# Designing a minibinder for an Anaerostipes LpdD-like protein

The target is the LpdD-like chaperone-like domain-containing protein from Anaerostipes.

Target sequence: MIKQTLLKTELFGYEICAHVTRLDEGIQVLIAGGSRTHIGAVSFMGCNGNIQTLQFPGHKDGYVSTRRDNALWESLHEPVCIQYGIHYDRLENDQIKEVLNNSIHKM

Starting binder sequence: SSLEEARKDIKELKKNAKNMSKEEVEKAAQEIIEKYPPETEEEAIDLFILLVTVVINYLINKD

A model of the two together, with the target as the first chain:
């Protein structure tokens, strides 16, 4: 049995998405988006709760964070595999603020 | 911080998600993003990952 769900939105002018695949045993997630999509890291948690993360050392794409793995794993008791590939262009905070003011709708 | 306020809404969404359709969960997640727009790239990633936990929890509890 394979069930799939897509969560997506637009942030900073680019699409960001999560493709979640539910298997009979386990969950696979691709988290990708920003100005360039890629796979920069893979995290895996087995049934014993141990988390292993492999990060590709090439160009830093800016969006692999093992610190976020704890938030994802707190309520999970099944094997989970997550691929991360979120990248926004290398802008300093001041330049990013100017772009955000032009791109984000106020609500 | 707005991320802390978003966490409260996300926690409530997780509790209610078992009684919702997939489309309703997606709409509620989008409304949280609109209610608490991130100001930095790091905040955006943090918020989006929290919303992914909603989807994962939803898929686990629907089956």

Nothing here was measured: all structures and effects on binding are computed predictions.

## Helix 2 against the target's strand

Design 1. Does mutating binder Ile33 to Leu, in helix 2, reduce predicted affinity?

Result: No, predicted affinity stays about the same. Both side chains rest against target Thr9, on a strand, so moving the branch point of this hydrocarbon seems to matter little. The starting binder remains the current lead.

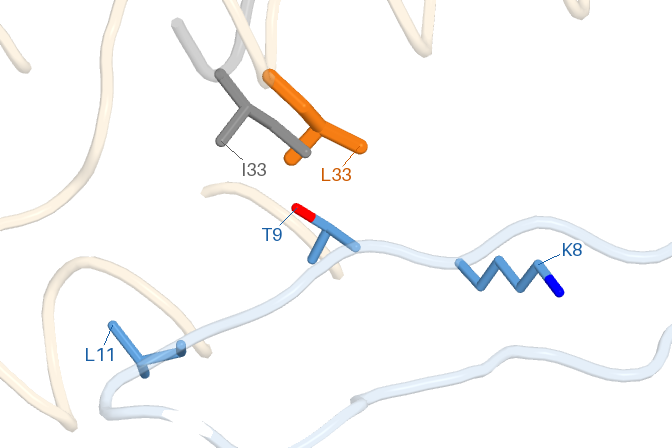
Ile33 to Leu, with the old side chain gray, the new one orange, and target Lys8, Thr9 and Leu11 blue. In every panel, a dashed line is a polar contact in that particular model; the description keeps to bonds found in a majority of the models.

Design 2. Which label fits binder Ile33 to Trp: better, worse or tie?

Result: A tie in predicted binding. The large indole keeps target Thr9 and also reaches Leu11 and Met107. The binder shifts, bringing its Pro37 and Pro38 against target Ile104 while its Ile56 leaves target Leu76. Gains and losses may cancel, and the mutation is not kept.

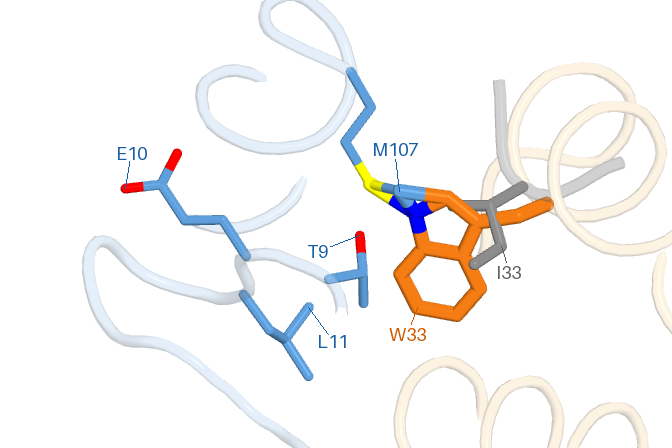
Ile33 to Trp, with target Thr9, Glu10, Leu11 and Met107.

## The binding face of helix 3

Design 3. Is binder Glu42 to His, early in helix 3, a good or bad idea for binding?

Result: Neither, really; predicted binding holds steady. The salt bridge to target Arg67 becomes a hydrogen bond, and farther along, the helix gains contact with target Leu72 and Trp73. A negative charge appears dispensable here, though the current lead keeps Glu42.

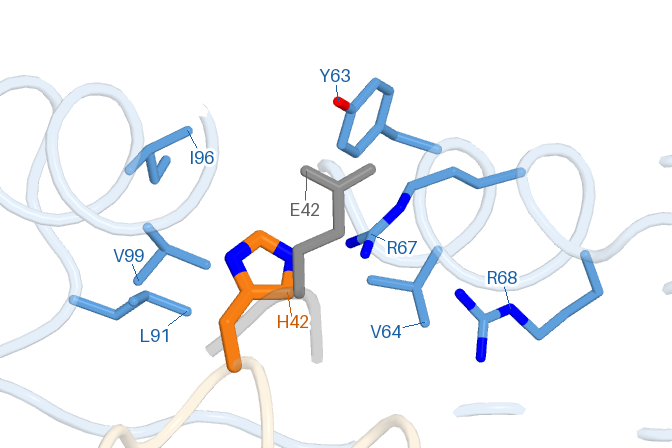
Glu42 to His, with target Tyr63, Val64, Arg67 and Arg68.

Design 4. Does binder Thr53 to Tyr, midway along helix 3, damage binding?

Result: It doesn't; modelled binding is stable. Threonine touches target Leu72, whereas tyrosine also lies against Trp73 and Leu76 and hydrogen bonds to Tyr84. The binder changes position as well, and the added contacts bring no clear benefit. Thr53 stays.

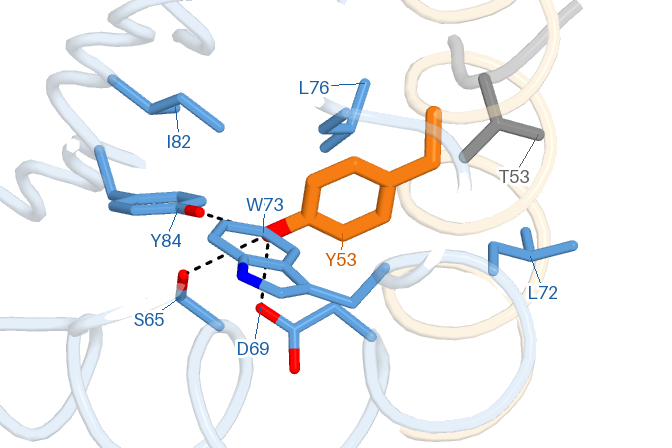
Thr53 to Tyr, with target Leu72, Trp73, Leu76 and Tyr84.

Design 5. Does Phe48 to Leu, in helix 3, make the binder less effective?

Result: No, it is predicted to bind far more effectively, and this design becomes the current lead. Phenylalanine lies against target Leu7, Thr9, Ile16, Cys17 and Ala18, all in strands. Leucine trades Cys17 for Lys8 and keeps the rest. Elsewhere, binder Ala29, Ile49 and Ile56 gain contact with target Leu7, Ile31 and Val20, respectively. A smaller side chain that is still hydrophobic may let both helices settle more closely against the strands.

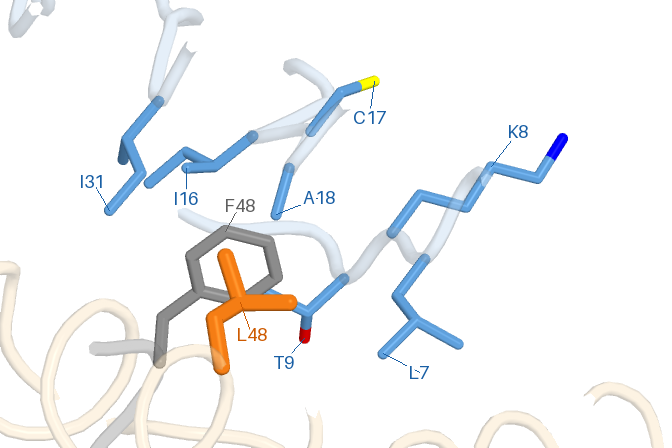
Phe48 to Leu, with target Leu7, Lys8, Thr9, Ile16, Cys17 and Ala18.

Design 6. Does binder Glu41 to Leu, at the start of helix 3, lower predicted affinity?

Result: No, it leaves predicted affinity much as it is. In the current lead, glutamate touches target Ile86. Leucine keeps that contact and adds target Leu11. Although it suits these nonpolar neighbours chemically, it offers no clear advantage and is not carried forward.

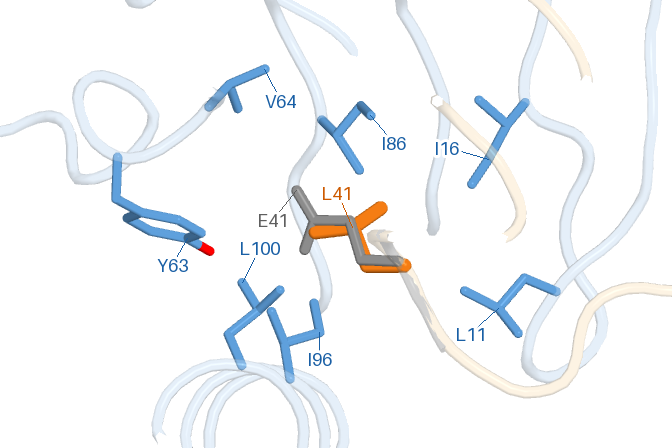
Glu41 to Leu, with target Leu11, Ile16, Tyr63 and Ile86.

## Both helices and the connecting loop

Design 7. Is binder Ile33 to Tyr better than the current lead, worse, or a tie?

Result: Far worse in predicted binding, so Ile33 stays. Isoleucine now touches target Leu7 as well as Thr9. The tyrosine variant cannot be placed reliably on the target, so it offers no contacts to explain the loss. Bulk alone is an incomplete reason, since tryptophan is tolerated in the starting binder. Perhaps the fit with Leu48 leaves less room here.

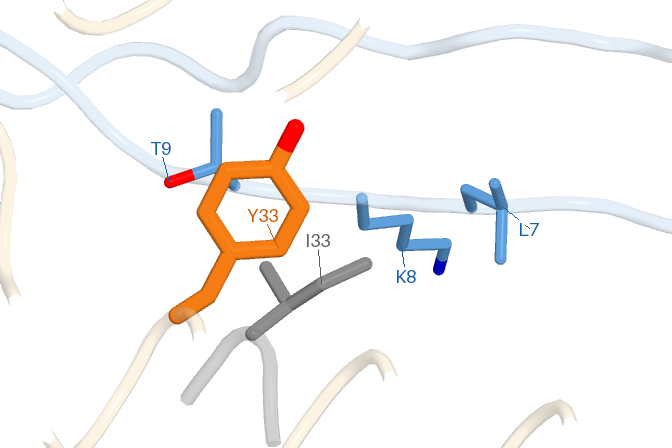
Ile33 to Tyr, with target Leu7, Lys8 and Thr9.

Design 8. Binder Ile45 to Val together with Ile56 to Ala, both in helix 3: good idea or bad?

Result: Good idea; predicted affinity rises, and both mutations join Leu48 in the current lead. Ile45 rests on target Ile86, which valine only grazes. Alanine at 56 gives up target Val20 but retains Ile27 and Leu76. Meanwhile, binder Val52, Asn57 and Ile60 gain target Trp73, Leu76 and Arg22, respectively. Trimming the helix may let neighbouring side chains approach the target, but neither mutation can be credited alone.

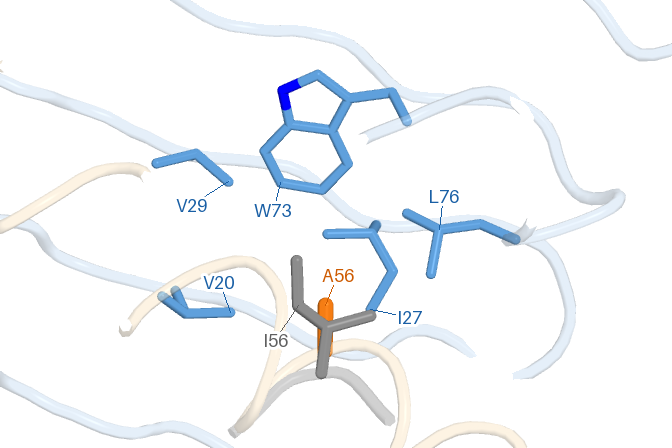
Ile56 to Ala, with target Val20, Ile27, Val29, Trp73 and Leu76.

Design 9. Does binder Ile33 to Phe, combined with Glu39 to Arg in the loop, harm binding?

Result: It does; predicted binding suffers, and neither is kept. Phenylalanine holds target Thr9 but exchanges Leu7 for Lys8, a contact that binder Leu48 loses. Position 39 only brushes target Leu11 and Phe12 with either charge. Given the tyrosine result, the ring is the likelier cause, although the charge reversal could contribute.

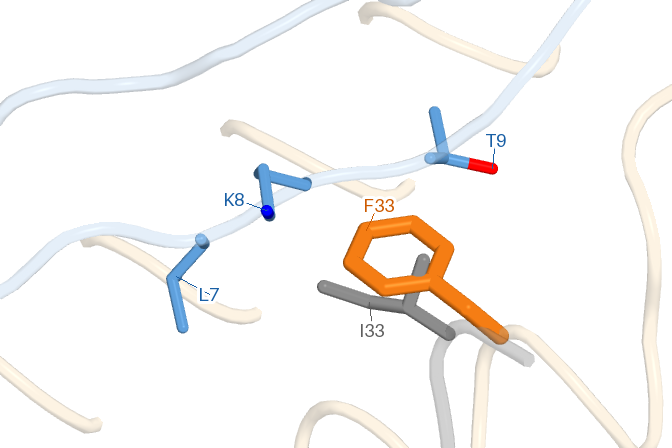
Ile33 to Phe, with target Leu7, Lys8 and Thr9.

Design 10. Do Leu51 to Val and Thr53 to Glu, both in helix 3, render the binder less effective?

Result: No, it is expected to bind about equally well. Valine meets target Leu7 more fully than leucine does, and glutamate keeps target Leu72 while hydrogen bonding to Ser75. Binder Asp46 gains a salt bridge to target Arg68, but binder Val52 and Asn57 lose target Trp73 and Leu76. The exchange appears even, and the current lead stands.

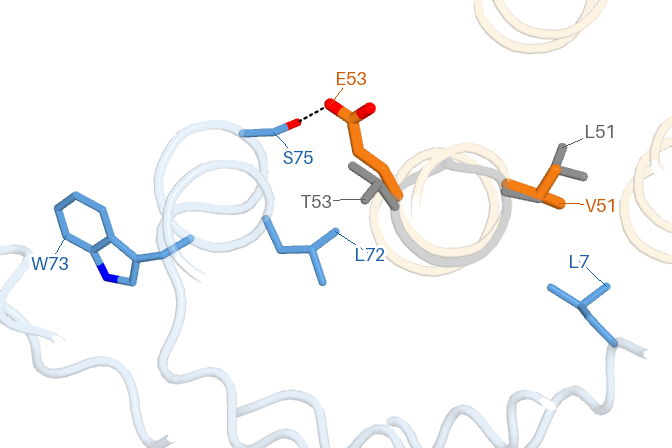
Thr53 to Glu and Leu51 to Val, with target Leu7, Leu72, Trp73 and Ser75.

Design 11. Does binder Ile49 to Asn, in helix 3, reduce predicted affinity?

Result: No, computed affinity is about level. A hydrophobic contact with target Ile31 gives way to a hydrogen bond with target Tyr84. Finding a partner for the polar amide may compensate for the lost packing. The current lead retains Ile49.

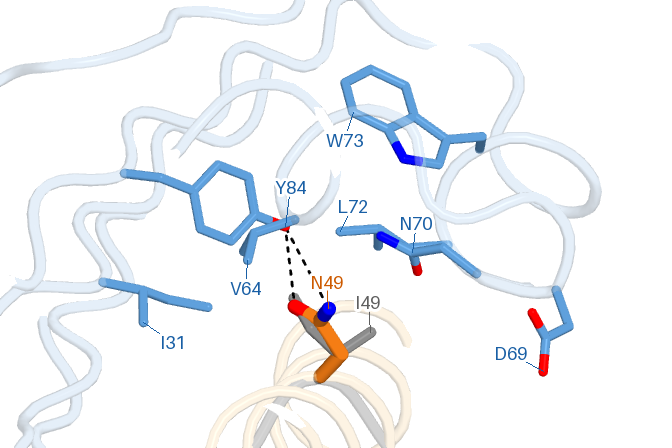
Ile49 to Asn, with target Ile31, Trp73 and Tyr84.

Design 12. How should binder Glu39 to Asp be tagged: better, worse or tie?

Result: A predicted tie, so Glu39 stays. Both acidic side chains only skim target Leu11 and Phe12 from the loop, which may be why shortening this one matters little. Contacts rearrange elsewhere, including a new hydrogen bond from binder Glu41 to target Tyr84, without a net gain.

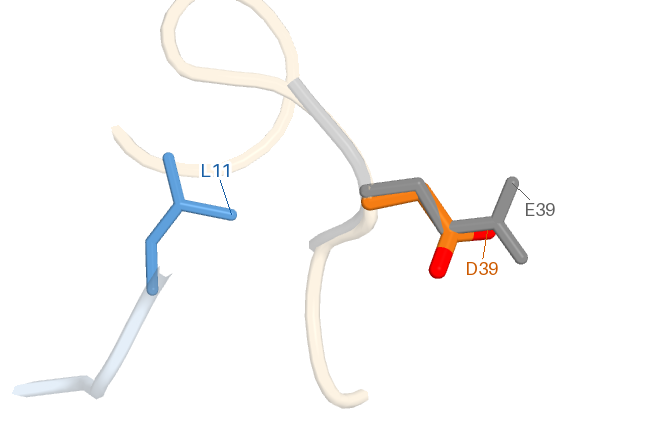
Glu39 to Asp, with target Leu11.

## The ends and flanks of helix 3

Design 13. Is pairing binder Ala44 to Ile with Leu59 to Met, near opposite ends of helix 3, a good or bad idea?

Result: Bad idea; predicted binding drops, and the pair is discarded. Alanine scarcely reaches target Thr9 and Ile16, while isoleucine presses against both and Leu11. Methionine keeps target Arg22 and adds Lys3. However, binder Ile33 and Leu48 both lose target Leu7, and binder Pro38 loses target Thr9. Extra bulk at 44 may lever the binder away from that strand, though an effect of methionine cannot be excluded.

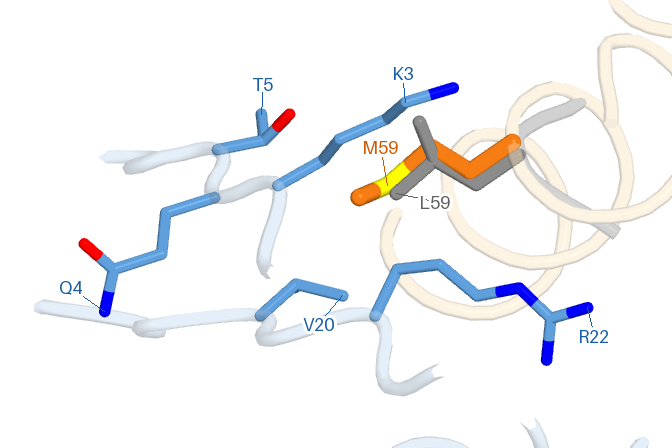
Leu59 to Met, with target Lys3, Thr5, Val20 and Arg22.

Design 14. Does binder Ile60 to Lys, near the end of helix 3, damage binding?

Result: It doesn't; predicted binding is stable. Isoleucine contacts target Arg22, Ile27, Leu76 and Glu78. Lysine keeps Arg22 and forms a salt bridge with Glu78, which may offset the lost hydrophobic contacts. The current lead is unchanged.

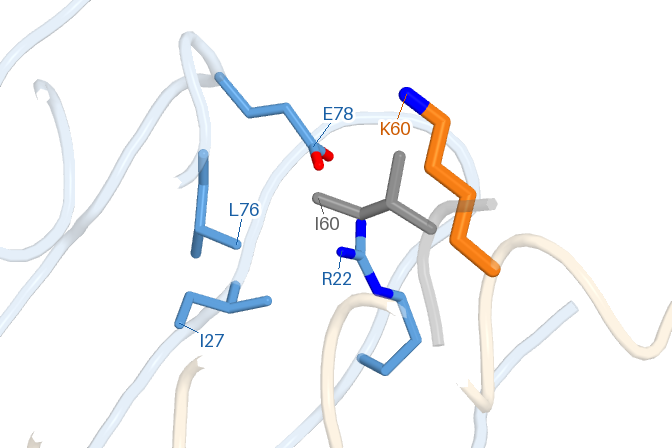
Ile60 to Lys, with target Arg22, Ile27, Leu76 and Glu78.

Design 15. Do Ala44 to Tyr and Thr53 to Tyr together make the binder less effective?

Result: Yes, it is predicted to bind far less effectively, and neither mutation is kept. In the current lead, Ala44 lightly touches target Thr9 and Ile16, and Thr53 rests on target Leu72. The variant has no trustworthy bound arrangement, so its contacts are unknown. Tyrosine at 53 is tolerated in the starting binder, which points toward crowding at 44, but that comparison involves a different background.

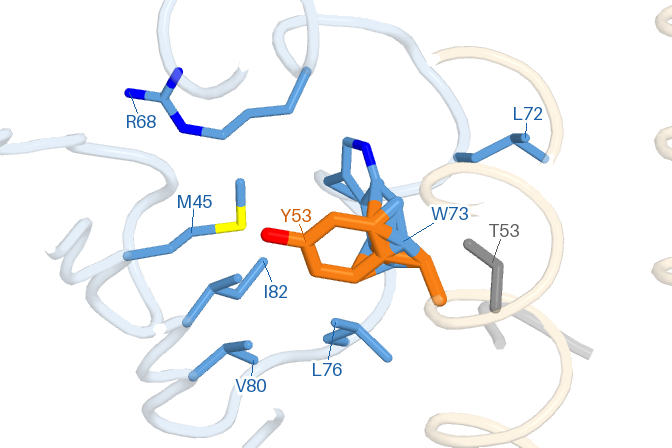
Thr53 to Tyr, with target Leu72, Trp73 and Leu76.

Design 16. Do binder Leu51 to Tyr and Ile60 to Tyr together reduce predicted affinity?

Result: Yes, predicted affinity falls, and the current lead stands. Like leucine, tyrosine at 51 makes only glancing contact with target Leu7. Tyrosine at 60 keeps target Arg22 but loses Ile27, Leu76 and Glu78, with no salt bridge to compensate. In helix 2, binder Lys22 and Glu26 lose a hydrogen bond to target Gln4 and packing against target Thr5, respectively. These losses plausibly explain the decline, but either ring could be responsible.

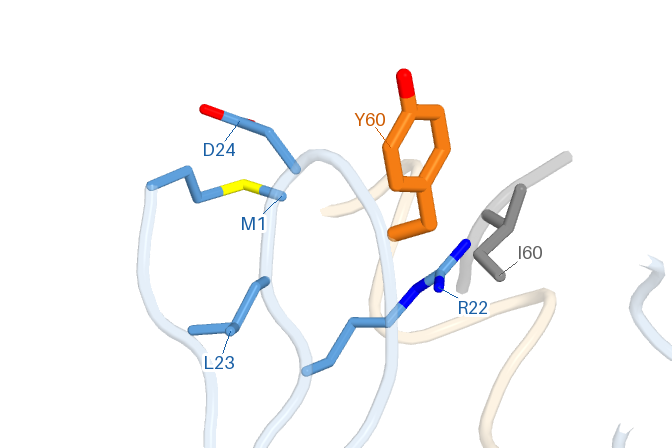
Ile60 to Tyr, with the old binder laid onto the new pose beside target Met1, Arg22, Leu23 and Asp24.

## The whole interface

The best overall is design 8, which carries Ile45 to Val, Phe48 to Leu and Ile56 to Ala. It is predicted to bind far better than the starting binder, and its interface is modelled with confidence.

Final binder sequence: SSLEEARKDIKELKKNAKNMSKEEVEKAAQEIIEKYPPETEEEAVDLLILLVTVVANYLINKD

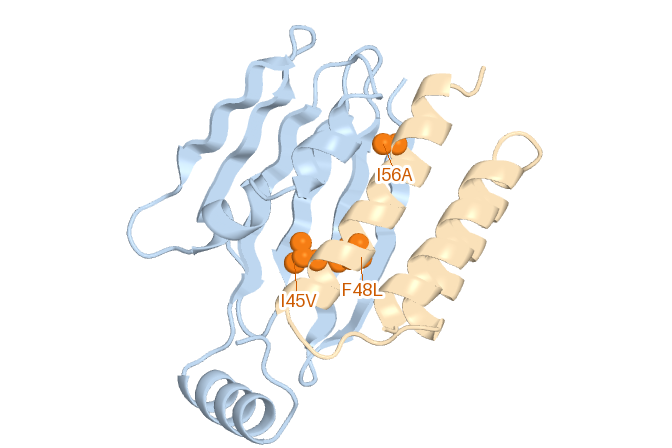
The final complex, with the target pale blue, the binder pale orange, and the side chains that differ from the start as orange spheres.

The predictions favor a helix 3 lined with modestly sized hydrophobic side chains. The clearest preference is leucine over phenylalanine at binder position 48, against target Leu7, Lys8, Thr9 and Ile16. Binder Val45 and Ala56 are favored as a pair. Binder Val52 sits among target Val20, Val29 and Trp73, while binder Leu50 and Thr53 cover target Leu72.

Helix 2 follows the target's strand. Binder Lys22, Glu26 and Gln30 supply hydrogen bonds to the target's Gln4 backbone, Thr5 and Lys8 backbone, respectively, and a branched aliphatic side chain at binder position 33 suits target Leu7 and Thr9.

Polar replacements appear acceptable where they find a partner, as binder Asn49, Glu53 and Lys60 do, but none of those designs improves predicted binding. Once Leu48 is present, the predictions favor avoiding aromatic rings at 33. More tentatively, since the evidence comes from paired mutations, they favor keeping 44 small and avoiding tyrosines at 51 and 60 together. Overall, they favor side chains compact enough to let the whole binder settle over larger ones that add contacts only locally.